Substitutions in a nanobody against a bacterial toxin 35 domain

The target was a Bacterial toxin 35 domain-containing protein from Bacillota.

Target sequence: MEVKKSNHHWEKLVPDKNWGKIKEMIIDVVQNGADIPYKSVSSRVKMVNGYLVQVTYKKLPDGTIRISDAWVK

Starting nanobody sequence: QVQLQESGGGLVQAGGSLRLSCAVSGSISSITLFGWYRQAPGKQREFVASISRSGYTKYRDSVKGRFTISRDNAKNTVYLQMNSLKPEDTAVYYCNATEAELQHWEIKGNYWGQGTQVTVSS

Co-folded model of the target and the binder:
């Protein structure tokens, strides 16, 4: 899961890198963010506590959303 | 399967208060995010507030300081306390629950209530 890479800048939002909180923020972006073009994949962005967060995901045939990557811009 | 039922809506004068409730039943252990949304006639549904399993809250800017989302895990109920109501808060308010499998970074389900009408008169 690429979300944990150091160049994804999660410490800006979650200084202790609590991955439970980060996952909850990512879910919020998927549910409440705006669609944005990004390469050949589905992506959404949302402003979270003063920082823009981008999430990429894939919608599976059964309706499940599989999150592939997320980062703080 | 999760069922959501909103209550507490009604007619209130500007400056007044209302408390919305969302009763949650079914298998709630996998719910990671509860939210309130609203939709006025002729407008798109918009985010109002959310609360995560860990208690992290987010608010639409126009309601910050006036609205408070909370949850009571013992009663399986999510609340929206709405103070200093304005006519522009008039809408149908919907409760939402998001089911996620965090071990696999998946969102499995997205559940909505039927809505409750809030009307704020000037």
């Amino acid at each position: 899961m690429e979300v944990k890479k150091s160049n994804h800048h999660w410490e800006k939002l979650v200084p202790d890198k609590n991955w439970g909180k980060i996952k909850e923020m990512i879910i919020d972006v998927v549910q409440n963010g705006a669609d944005i073009p990004y390469k050949s994949v589905s992506s959404r962005v949302k402003m979270v506590n003063g920082y823009l967060v981008q999430v990429t995901y894939k919608k599976l045939p059964d309706g499940t959303i599989r999150i592939s990557d997320a980062w703080v811009k | 399967q999760v069922q959501l039922q909103e209550s507490g809506g009604g007619l209130v004068q500007a400056g007044g208060s209302l408390r919305l409730s969302c009763a949650v039943s079914g298998s709630i252990s996998s719910i990671t995010l509860f939210g309130w949304y609203r939709q006025a006639p002729g407008k798109q549904r918009e985010f109002v507030a959310s609360i995560s399993r860990s208690g992290y809250t987010k608010y639409r800017d126009s309601v910050k300081g006036r609205f408070t989302i909370s949850r009571d895990n013992a009663k399986n109920t999510v609340y929206l306390q709405m103070n200093s109501l304005k006519p522009e808060d008039t809408a149908v308010y919907y409760c939402n629950a998001t089911e996620a499998e965090l071990q696999h970074w998946e969102i499995k389900g997205n559940y909505w209530g039927q809505g409750t009408q809030v009307t704020v008169s000037s």

Every structure and every change in binding described here came from computation, not measurement.

Swapping in T98Q+L102R, both in CDR3, was predicted to leave the nanobody a far weaker binder. Originally, T98 hydrogen-bonded to target Q31, while L102 lay against target K23 and I27. The variant could not be placed reliably. An arginine beside K23 may have been repelled, but neither substitution was tested alone. The starting design remained the template, the best design so far and the basis of the next variant.

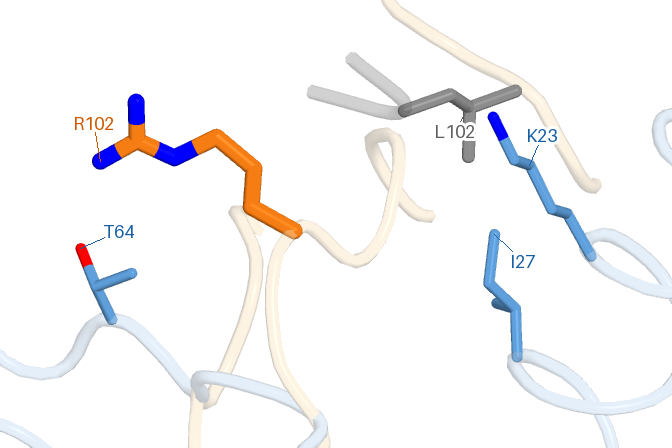
L102R overlaid on the earlier pose, with the old side chain gray, the new one orange and target K23, I27 and T64 blue. Here and below, any dashes link polar atoms that lie close in one sampled model; the text counts only contacts that most of the models share.

The S54K+K108R form was predicted to perform worse than the template. S54 in CDR2 had hydrogen-bonded to target E24 through both backbone and side chain, whereas K108 in CDR3 only grazed target T64. No dependable pose emerged, so the loss of serine's short polar side chain was only a plausible cause.

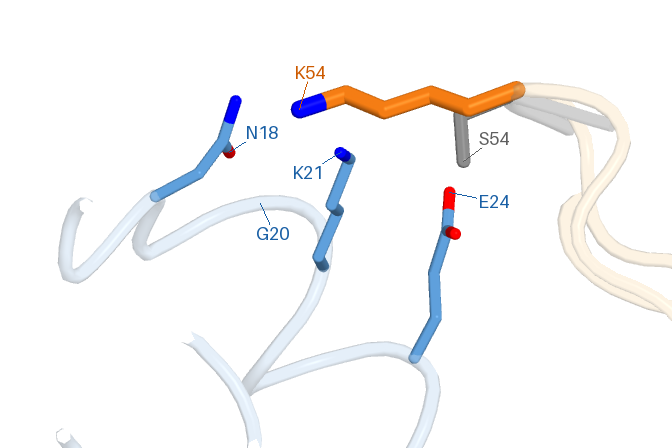
S54K overlaid on the earlier pose, near target N18, G20, K21 and E24.

With S54E alone, modelled binding moved downward. The glutamate lost serine's hydrogen bonds to target E24 and merely brushed K23, and contacts shifted elsewhere, with framework F47 leaving target N32. Since variants of either charge had fared poorly, position 54 probably needed a small hydrogen-bond donor.

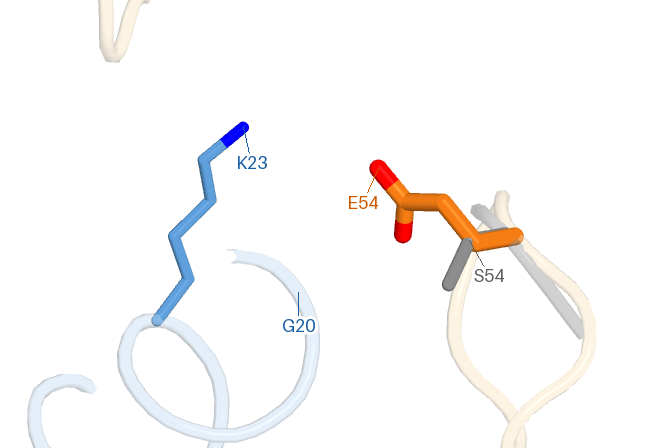
S54E near target G20 and K23, with the old binder overlaid on the new pose.

Next came N110S in CDR3, and predicted binding stayed about the same. Asparagine had hydrogen-bonded to target Q31, which the shorter serine scarcely reached, suggesting that this bond contributed little. The template kept N110.

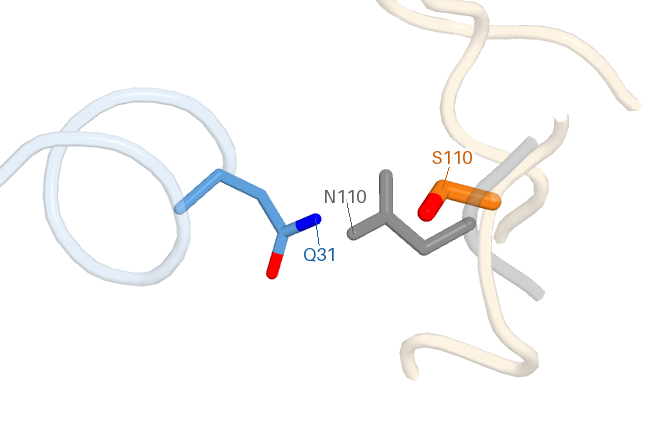
N110S beside target Q31.

Once T98V was introduced, the nanobody was expected to bind more tightly. Valine, shaped like threonine but with a methyl in place of the hydroxyl, gave up the hydrogen bond to target Q31 and packed against both I27 and Q31. Binder N96 meanwhile gained a hydrogen bond to Q31. A nonpolar group apparently suited this face of the target helix, and the variant became the template.

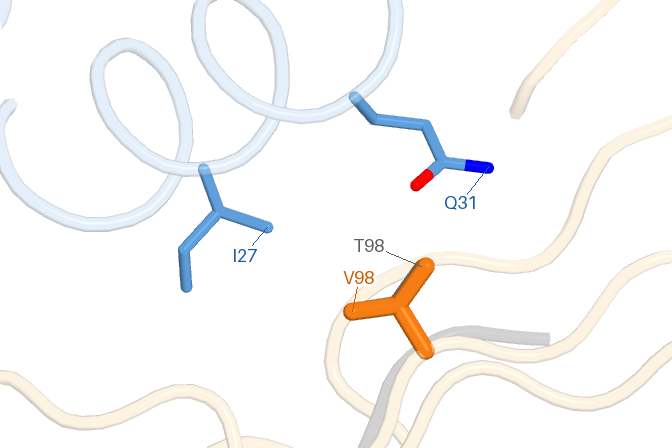
T98V beside target I27 and Q31.

For N96T in CDR3, the computed consequence was much worse binding. Threonine lost the newly formed hydrogen bond to target Q31 and made no lasting contact of its own. Its shorter, branched side chain may have been unable to span the gap.

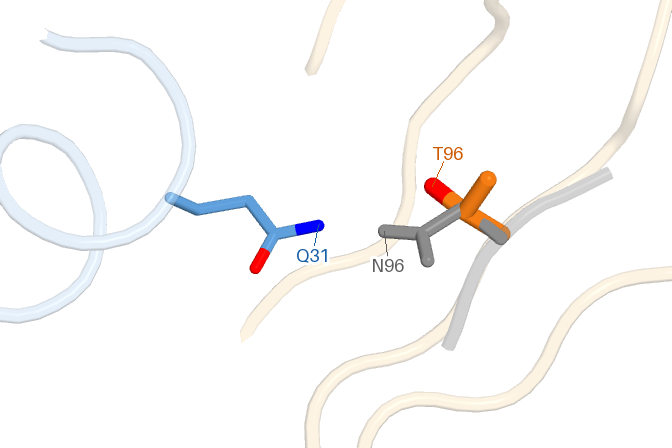
N96T near target Q31.

Introducing A100W+W105Q in CDR3 left a far weaker binder in the prediction. A100 had rested on target I27, and W105 had nestled against V3, K23 and I26 while its backbone paired with that of I67. The variant had no trustworthy pose. Crowding at position 100, lost hydrophobic packing at 105, or both could have been responsible.

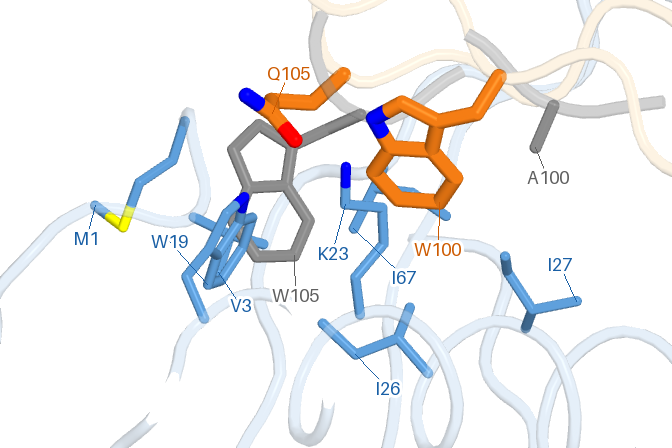
A100W+W105Q among target M1, V3, W19, K23, I26, I27 and I67.

The V98I form was predicted to perform on a par with the template. Isoleucine touched target I27 and Q31 just as valine had, so its extra carbon seemed tolerated without adding anything. V98 was retained.

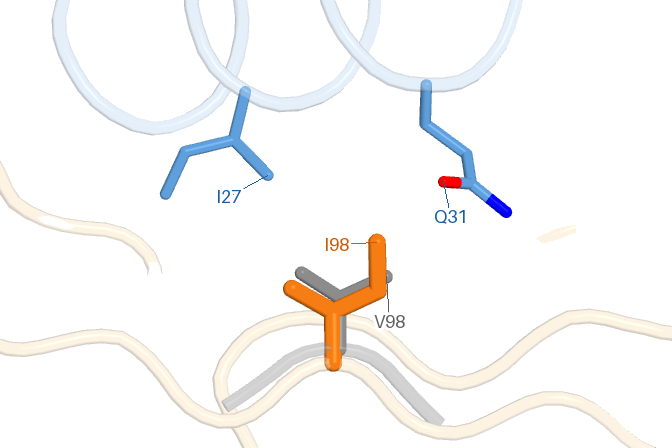
V98I beside target I27 and Q31.

After N96K, modelled binding fell. Lysine still hydrogen-bonded to target Q31, so that bond alone could not explain the preference for asparagine. Binder A100 lost its packing on target I27, but other packing was gained, leaving no clear explanation in the contacts.

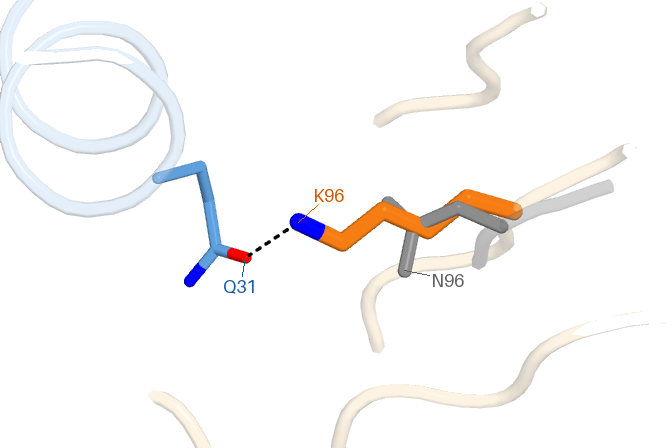
N96K beside target Q31.

Next was E101D in CDR3, and predicted binding improved. Neither glutamate nor aspartate made a steady contact with the target, but binder L102 gained packing against target I27, and binder W105 against target I67. The shorter side chain may have acted indirectly by settling the loop. E101D joined T98V in the template.

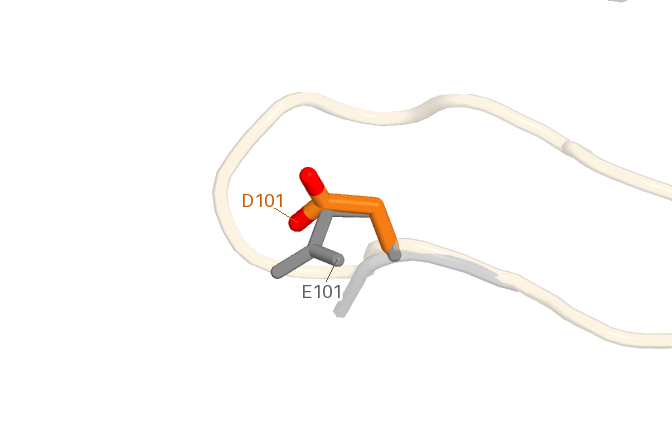
E101D, with no target residue near enough to be drawn.

With W105L+I107Y in place, the nanobody was expected to hold the target more tightly. Leucine preserved tryptophan's contacts with target M1, V3, K23, I26 and I67. Tyrosine preserved isoleucine's with I27, V30 and I65, and added packing and a hydrogen bond to Q31. Both kept their backbone pairing with the target strand. Elsewhere, framework Y37 gained a hydrogen bond to Q31, while binder T32 and L33 came away from I27. Tyrosine's reach and hydroxyl may have helped, though the two effects could not be separated. Both substitutions entered the template.

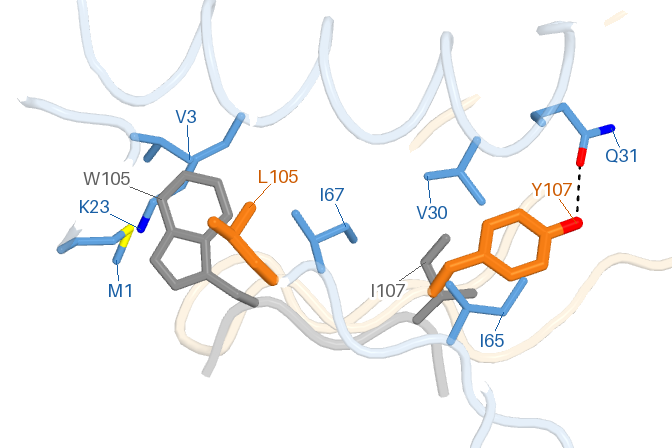
W105L+I107Y among target M1, V3, K23, V30, Q31, I65 and I67.

For L33Y in CDR1, computed binding held roughly level. Leucine had lain against target D28 and Q31, whereas tyrosine lay against E24 and D28 and hydrogen-bonded to the E24 backbone. Binder Y37 and N96, however, lost their hydrogen bonds to the target. The gains and losses apparently cancelled, and L33 stayed.

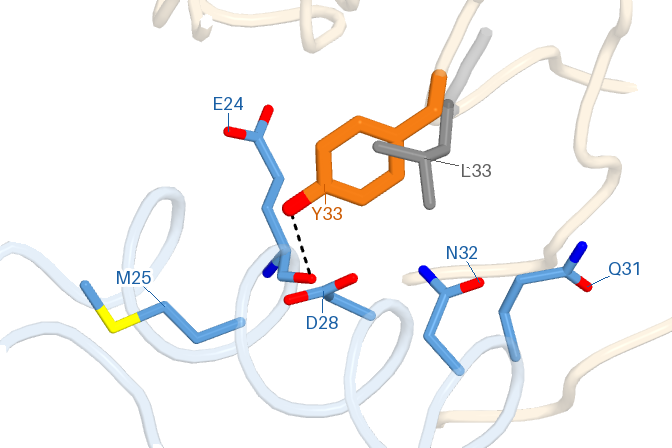
L33Y near target E24, M25, D28, Q31 and N32.

Swapping in L33Y+T57I was predicted to give about as good a binder as the template. Tyrosine made much the same trade, this time also touching target I27. Position 57 in CDR2 had no persistent target contact as either residue. Neither substitution was carried forward.

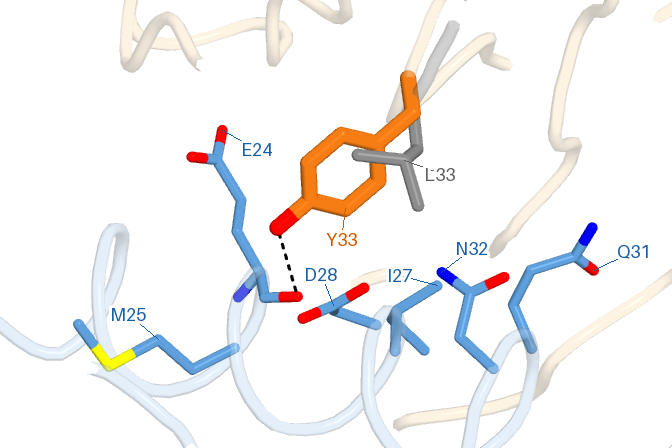
L33Y near target E24, M25, I27, D28, Q31 and N32.

The Y56W+N96Q form performed worse than the template in the model. Tryptophan in CDR2 leaned on target K21 as tyrosine had, but glutamine lost the hydrogen bond from position 96 to target Q31, and binder L33 and Y37 lost contacts too. Earlier variants made N96Q the likelier cause, although Y56W could not be cleared.

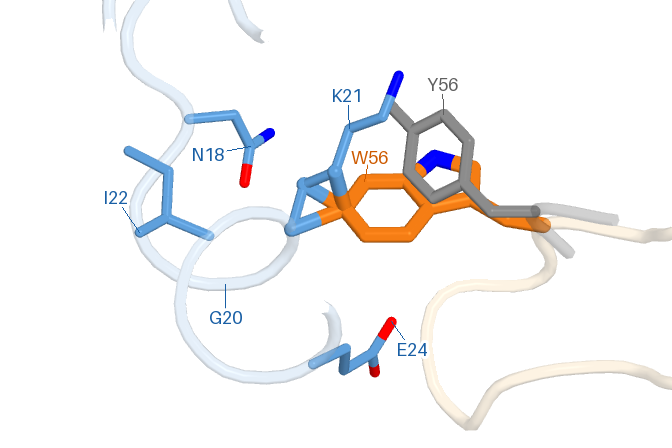
Y56W near target N18, G20, K21, I22 and E24.

After R53S+N110D, predicted binding dropped steeply. Serine in CDR2 hydrogen-bonded to target E24, which arginine had hardly touched, and aspartate kept the bond to Q31. Elsewhere, binder L33 left target D28 and Q31, and binder Y37 lost its bond to Q31. The contacts did not fully explain so large a drop. Both substitutions made the binder more negative, which may have been unfavorable against a helix bearing E24 and D28.

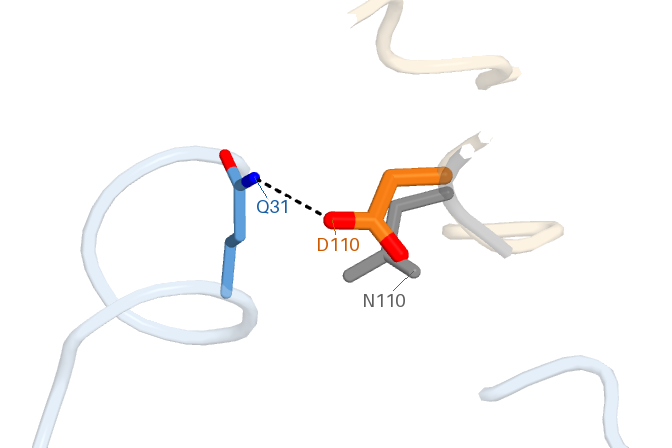
N110D beside target Q31.

Then came E106L in CDR3, and predicted binding was essentially unchanged. Leucine kept glutamate's packing against target T64 and R66 but could not form its salt bridge with R66, suggesting that the charge pair was dispensable. The template kept E106.

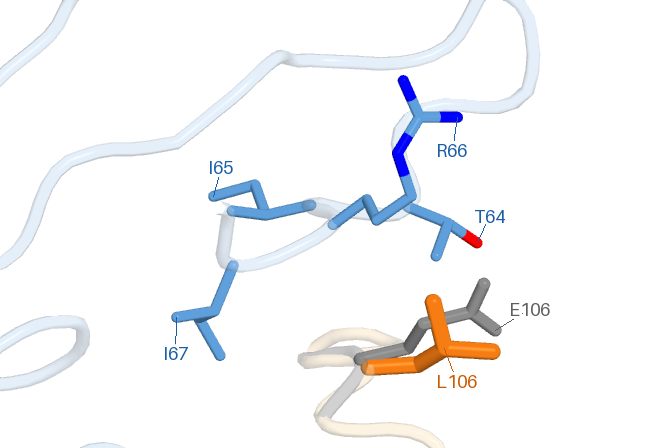
E106L beside target T64, I65, R66 and I67.

The best design overall carried T98V+E101D+W105L+I107Y. It was predicted to bind far better than the starting nanobody, with a confidently modelled interface.

Final sequence: QVQLQESGGGLVQAGGSLRLSCAVSGSISSITLFGWYRQAPGKQREFVASISRSGYTKYRDSVKGRFTISRDNAKNTVYLQMNSLKPEDTAVYYCNAVEADLQHLEYKGNYWGQGTQVTVSS

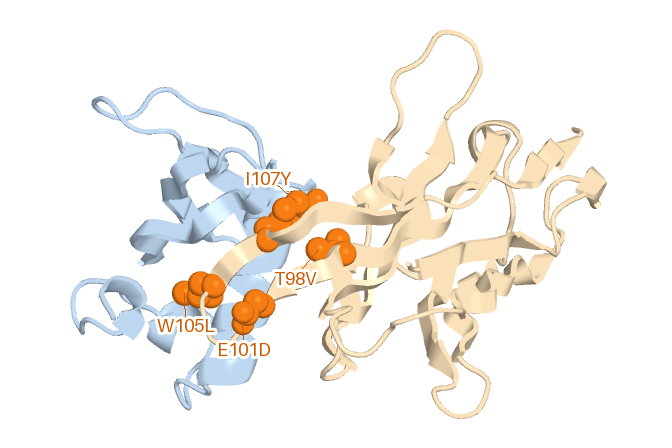
The final complex, with the target pale blue, the binder pale orange and side chains that differ from the start as orange spheres.

The predictions favored a binder whose CDR3 paired its backbone with target I65 and I67 and covered the neighboring helix from K23 to Q31. In the binder, that meant valine or isoleucine at 98, a hydrophobic residue at 105, best as leucine combined with tyrosine at 107, and aspartate at 101, just off the interface. Small A100 and nonpolar L102 covered target I27, though they were only ever changed alongside other residues. Among the binder's polar positions, the predictions favored serine at 54 facing target E24 and asparagine at 96 facing target Q31, while positions 33 and 106 tolerated change and 110 accepted serine.

The changes to avoid, by the same predictions, were long charged side chains at 54 and every replacement tried at 96. So were the pairs that put large polar residues at 98 and 102, bulk at 100 with polarity at 105, or a more negative charge at 53 and 110.